# Nanobody design against a bacterial AcrR family transcriptional regulator

Target, an AcrR family transcriptional regulator: MSDKFDKQDDALEPVSPTDRRVRADAQRNLDGLLQAAMTVFAESGVDAPVREIAKKAGVGVGTVYRHFSQRSDLIKAVFRREIDACADAASVLAKEHGPGEALAQWMQRYVDFISAKRGLAAALHSGDPAYEALPAYFDKRLRPALESLLGAAAAAGEIRAGVEPNDLLRAVASLCTSANDVGADHSRRMVALLVDGLRYGANRHNHK

Starting nanobody: EVQLVESGGGLVQAGGSLRLSCVASGIDISKYSMAWYRQPPGNERDWVATIYKDRITYADSVKGRFTVSRDNAKNTLYLQMNSLEPEDTATYYCWDWFGIIWGQGTLVTVSS

Folding the sequences together gives this model.
Amino acid sequence: MSDKFDKQDDALEPVSPTDRRVRADAQRNLDGLLQAAMTVFAESGVDAPVREIAKKAGVGVGTVYRHFSQRSDLIKAVFRREIDACADAASVLAKEHGPGEALAQWMQRYVDFISAKRGLAAALHSGDPAYEALPAYFDKRLRPALESLLGAAAAAGEIRAGVEPNDLLRAVASLCTSANDVGADHSRRMVALLVDGLRYGANRHNHK
Amino acid sequence: EVQLVESGGGLVQAGGSLRLSCVASGIDISKYSMAWYRQPPGNERDWVATIYKDRITYADSVKGRFTVSRDNAKNTLYLQMNSLEPEDTATYYCWDWFGIIWGQGTLVTVSS
């Protein structure tokens, strides 16, 4: 049962304030690099030259290689970052909005995730074992976020009962694919319509 | 309605064989990357195999014993499992990378 992933406190010893500042700066640099990589992959594909990623991130090529010895390591890190961003948004939105609105806003963040996944598609479709853990990571991070938002909205009577998470995830993915030729704004409108339907169905289904 | 429905699981003795099916509706499986995963009791889901177009890759633990195939006319993905071992006991899922969905799973129990 030794699982180093469950130990965020594996950096067990607090370090000096200067060392903490240096680690914080390094983490922000890594996050900026991953963001730049996602942008470049979305524009130019997963085979884009490392030089383009480095330029976009404002770092040297050596800095990229210091963090990632192989392209698959970089792509995996970028995809995990996108999963985490989408998953982390759920708790933020739940604090800022009522349950039905939190779900509606979160589904818009999921549209962003679908777009990111599409930008990485050539790598994900390759069958490379480097990506084998990503579906389980999705289940660990993203599915609980959705289930929490759905459960809260249903419990509050703000969406119809009986919404299956898999049906919703797939429906959104299909709407985003069908709207490719008209752009991201169309996808967002279609997803908003879908969620509006679920919320309107709560009124008719739940009876007040 | 998009679904992945696995079937063909059951109880089998070590050394035996089973063929699992994953019937897809609402998508064309020939266009997307599909995968088999398995979840042993009390454990995380482990990757078994991936198919994209004509390329198939296997986890080392099943290579040579398991074979993935596809019938596009039936929109069905298959997993032929031979020389089964007790360690192969798990719920087997198909996975759709496009829709990011799992099937419901089918239980395979391999007894000593």

The site was largely helical, with a loop around target Gly127 and Glu132. The nanobody's CDR3 placed Trp97 against target Leu124 and Pro135, Phe98 against target Arg170, Ala173 and Thr177, and Ile100 against target Phe113, Lys117 and Phe138. CDR1 and CDR2 met target His125, while framework aromatics lay along target Glu132, Pro135 and Asp139.

Residues are numbered sequentially along each chain, and all changes were made in the nanobody. The structures and the effects on binding were computed, and none was measured.

Step 1. Ser33Tyr in CDR1 and Arg55His in CDR2 together made the modelled interaction much weaker. Ser33 had rested against target His125, while Arg55 had no consistent partner. The variant could not be placed reliably on the target. A tyrosine may have crowded target His125, but the two effects could not be separated. The starting design was retained.

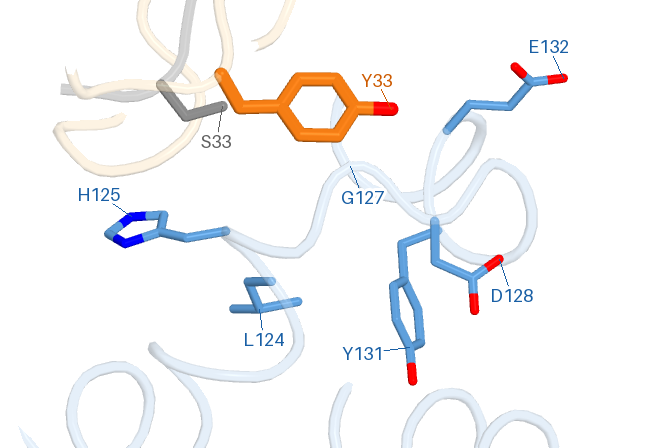
Ser33Tyr near target His125, Gly127 and Tyr131, with the old side chain in gray, the new one in orange and target residues in blue. Throughout, dashed lines are the polar contacts of just the one model drawn; some don't hold up in repeat predictions, and the text doesn't count them.

Step 2. Arg55Tyr alone was predicted to be very harmful and was dropped. No dependable binding position emerged. Because Arg55 had not engaged the target consistently, the contacts did not explain the loss.

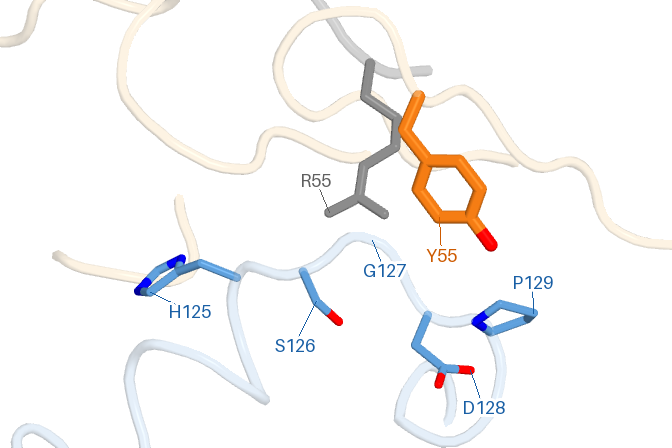
Arg55Tyr beside target residues His125 to Pro129.

Step 3. Thr57Ser in CDR2 was predicted to be harmless but no improvement, and was not kept. Threonine had only grazed target Gly127, whereas the smaller serine hydrogen-bonded to its backbone. The nanobody shifted, picking up contacts with target His125, Ser126 and Tyr131 but giving up others with target Arg170, including a salt bridge from its own Asp96. The gains and losses may have cancelled.

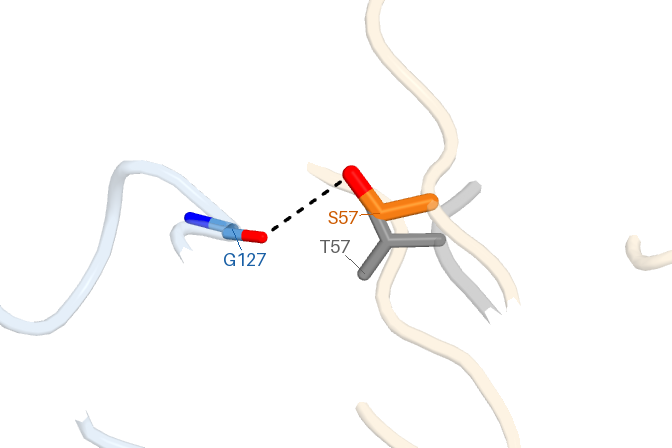
Thr57Ser beside target Gly127.

Step 4. With Phe98Arg in CDR3, the modelled interaction got stronger, and this became the best design so far. Phe98 had lain against target Arg170, Ala173 and Thr177, its backbone hydrogen-bonded to target Lys117. Arg98 only brushed target Lys117 and His125. The nanobody moved, however, and its framework Glu44 formed a salt bridge with target Lys140. The benefit may have come from this new seating, even though it brought nanobody Arg45 near the like charge of target Arg143 and cost contacts made by nanobody Val2, Ile27 and Ser33.

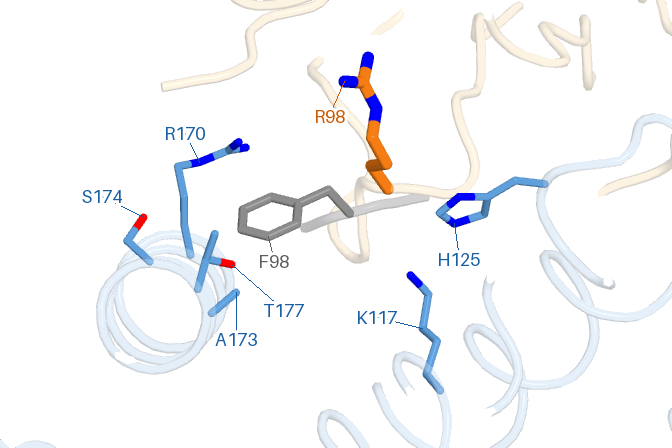
Phe98Arg with target Lys117, His125, Arg170, Ala173 and Thr177.

Step 5. Arg98Leu weakened the modelled interaction, so arginine stayed. Leucine kept a faint contact with target Lys117 but no longer reached target His125. Such light contacts explained little, although arginine had now outperformed two hydrophobic residues, suggesting that a long polar side chain suited the position.

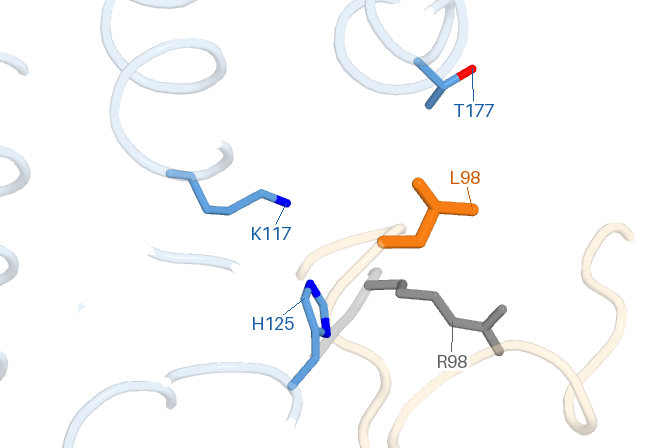
Arg98Leu with target Lys117, His125 and Thr177.

Step 6. Tyr52Phe in CDR2 with Ile100Asp in CDR3 was predicted to be very harmful, and both were discarded. Tyr52 had lain against target Ser126 and Gly127, and Ile100 against target Ile114 and Lys117. The variant's placement was uncertain. Burying a carboxylate among largely nonpolar neighbours was a plausible cause, but loss of the tyrosine hydroxyl could also have contributed.

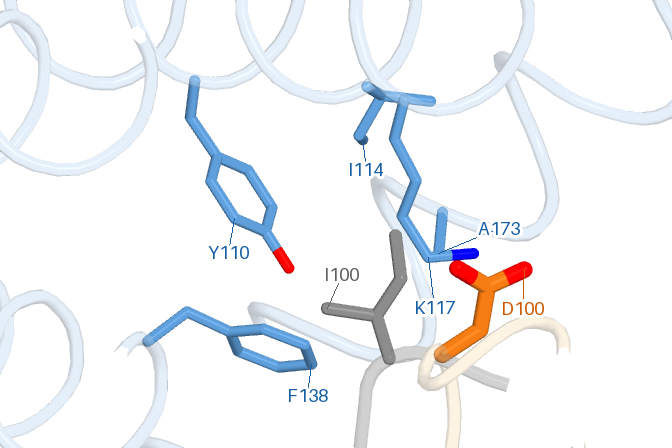
Ile100Asp, laid onto the earlier design's pose, among target Tyr110, Ile114, Lys117 and Phe138.

Step 7. Thr57Ser with Ile100Phe was predicted to be helpful, and both were carried forward. Ser57, like threonine, only skimmed target Pro129. Where Ile100 had met target Ile114 and Lys117, Phe100 nestled among target Phe79, Phe113, Lys117 and Phe138. Nanobody Trp97 left target Phe79 and switched its backbone hydrogen bond from target Lys117 to His125, while nanobody Arg55 lost a hydrogen bond to target Gly127. A ring may have filled this aromatic pocket better, but Ile100Phe was never tried alone, so the gain belonged to the pair.

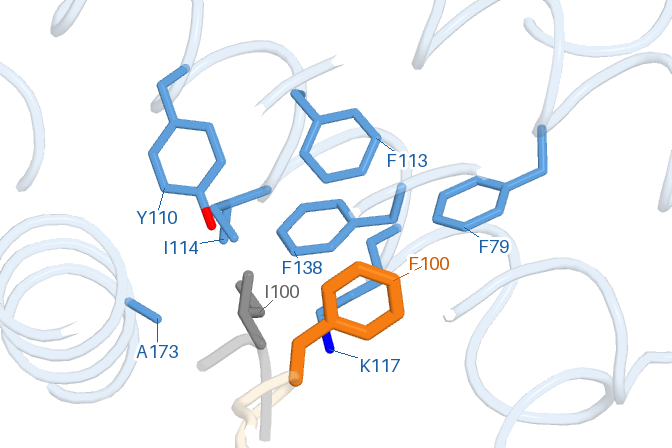
Ile100Phe among target Phe79, Phe113, Lys117 and Phe138.

Step 8. After Thr50Ser in CDR2 and Trp97Ile in CDR3, the modelled interaction got far weaker, and neither was kept. Thr50 had made only glancing contact with target Gly127, whereas Trp97 had covered target Leu124, Tyr131 and Pro135. No reliable complex was obtained. Isoleucine probably could not replace the broad indole ring, though its effect was not isolated.

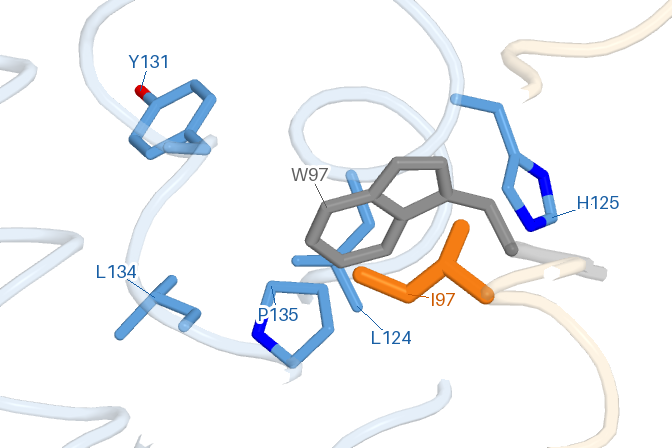
Trp97Ile with target Leu124, His125, Tyr131 and Pro135.

Step 9. Gly99Asp in CDR3 strengthened the modelled interaction and joined the best design so far. Glycine, lacking a side chain, had scarcely reached target Ala173. Aspartate hydrogen-bonded to target Thr177, and the neighbouring nanobody Phe100 gained contact with target Leu124, although framework Tyr37 lost its packing against target Glu132. The new hydrogen bond may have helped anchor CDR3.

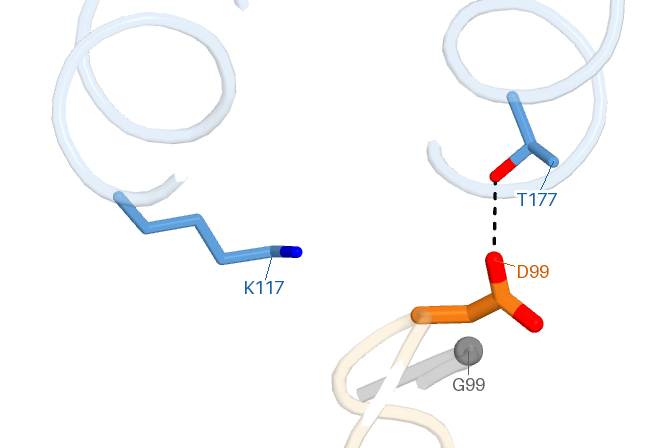
Gly99Asp with target Lys117 and Thr177.

Step 10. Tyr52Lys left the modelled interaction about the same, and tyrosine was retained. The ring's packing against target Ser126 and Gly127 gave way to a hydrogen bond from lysine to the backbone of target His125, apparently an even exchange.

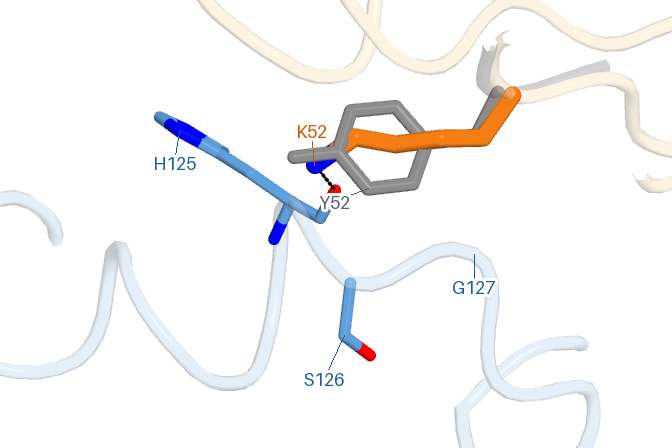
Tyr52Lys beside target His125, Ser126 and Gly127.

Step 11. Ser33His was predicted to be harmful and was dropped. Serine had sat against target His125, while histidine met target Gly127 instead. The larger side chain may not have fitted where serine did.

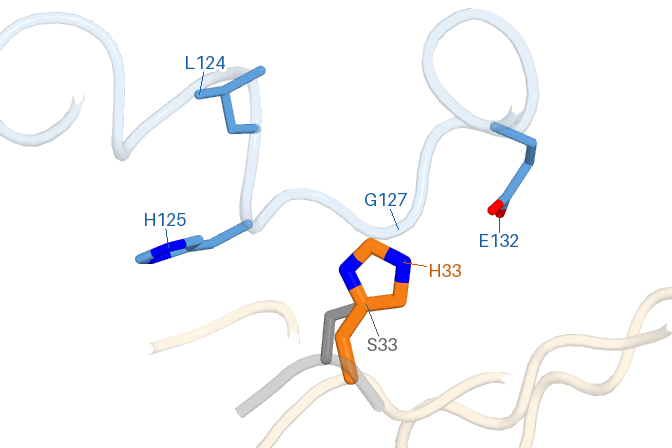
Ser33His with target Leu124, His125, Gly127 and Glu132.

Step 12. Trp97Ala and Asp99Glu together made the modelled interaction much weaker and were discarded. Alanine touched only target His125, giving up tryptophan's contacts with target Leu124, Tyr131 and Pro135. Glutamate preserved the hydrogen bond to target Thr177, but nanobody Val2, Trp95 and Ile101 each lost contacts. Removing the large ring seemed the likelier cause, though the longer acid could have shared the blame.

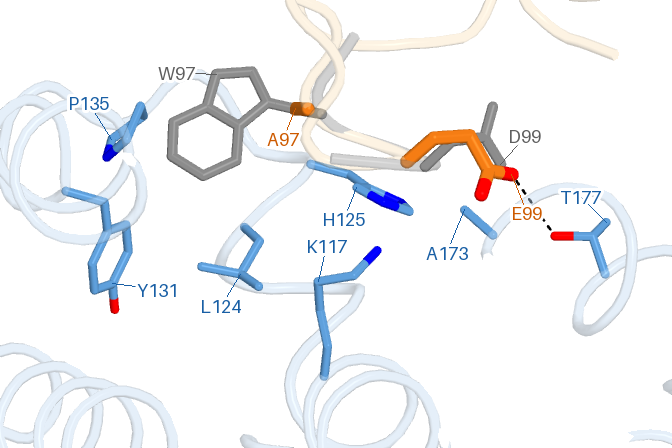
Trp97Ala and Asp99Glu with target Leu124, His125, Tyr131, Pro135 and Thr177.

Step 13. With Ser33Asp, the modelled interaction got weaker, so serine stayed. Aspartate kept the contact with target His125 and added one with target Gly127, so more contact did not mean better predicted binding. Its extra bulk, or the cost of shielding a charge from water, may have outweighed the addition.

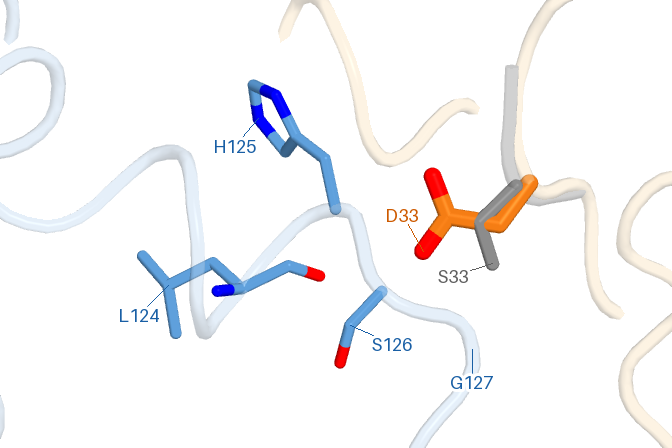
Ser33Asp beside target residues Leu124 to Gly127.

Step 14. Arg98Ser was predicted to be very harmful and was not kept. By now Arg98 lay against target His125, with its backbone hydrogen-bonded to target Lys117. Serine kept that bond but lost the packing. The backbone hydrogen bonds of nanobody Val2 and Trp97 also disappeared, and new contacts from nanobody Phe100 and Ile101 did not compensate. Arginine's reach may have helped hold CDR3 in place.

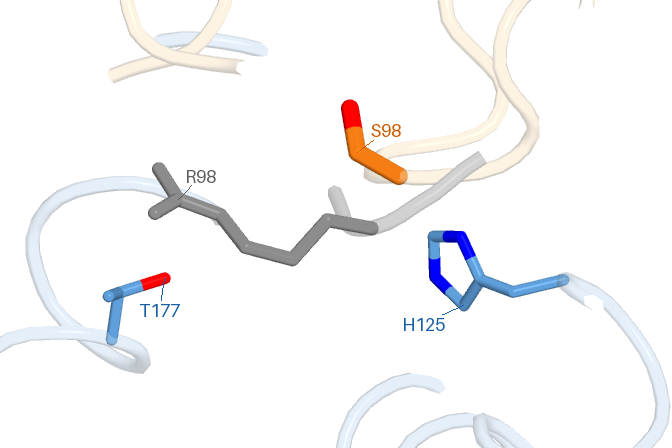
Arg98Ser with target His125 and Thr177.

Step 15. Tyr52Arg with Asp99Glu greatly weakened the modelled interaction, leaving the best design so far unchanged. Arg52 met target Gly127 and Pro129, where tyrosine had met target Ser126 and Gly127. Glu99 lost the hydrogen bond to target Thr177 and merely grazed target Lys117, while nanobody Val2, Trp97 and Phe100 also lost contacts. Glutamate had kept that bond in step 12, so the damage could not be assigned to either change alone.

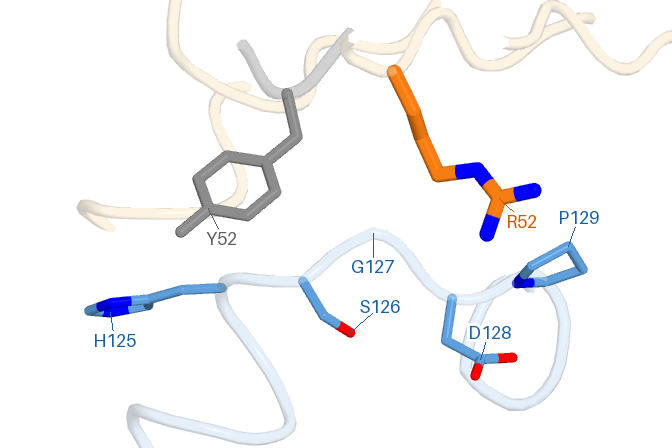
Tyr52Arg beside target residues His125 to Pro129.

The best design overall came from step 9. It carried Thr57Ser, Phe98Arg, Gly99Asp and Ile100Phe, and its modelled interaction was far stronger than at the start, with a confidently predicted interface.

Final nanobody: EVQLVESGGGLVQAGGSLRLSCVASGIDISKYSMAWYRQPPGNERDWVATIYKDRISYADSVKGRFTVSRDNAKNTLYLQMNSLEPEDTATYYCWDWRDFIWGQGTLVTVSS

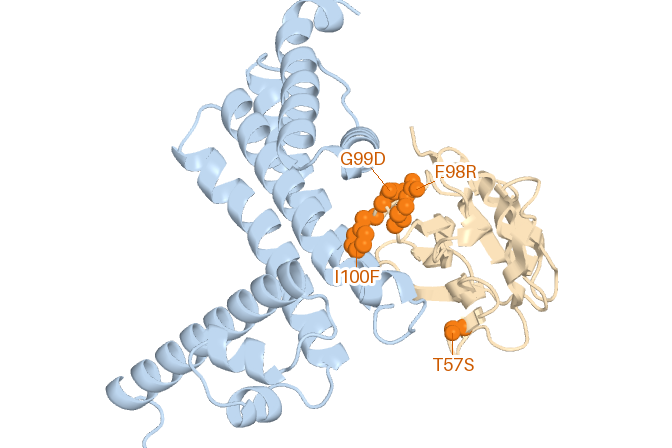
The whole final complex, with the target in pale blue, the nanobody in pale orange and side chains that differ from the start as orange spheres.

The predictions favored an interface centred on the nanobody's CDR3: a broad aromatic at 97 over target Leu124, Tyr131 and Pro135, a long arginine at 98 reaching target His125, and an aspartate at 99 bonded to target Thr177. They also favored phenylalanine at 100, introduced together with Ser57, against target Phe79 and Phe138. In the framework, Tyr37 and Trp102 lay against target Pro135, while Glu44 and Arg45 formed salt bridges with target Lys140 and Asp139, though none of these was varied.

Near the target's loop, the predictions favored a small serine at nanobody position 33 and keeping Arg55, and accepted tyrosine or lysine at 52. They disfavored larger or charged residues at 33 and hydrophobic or short ones at 98. Shrinking Trp97, lengthening Asp99 and placing an acid at 100 also looked unfavorable, although each was seen only alongside another change.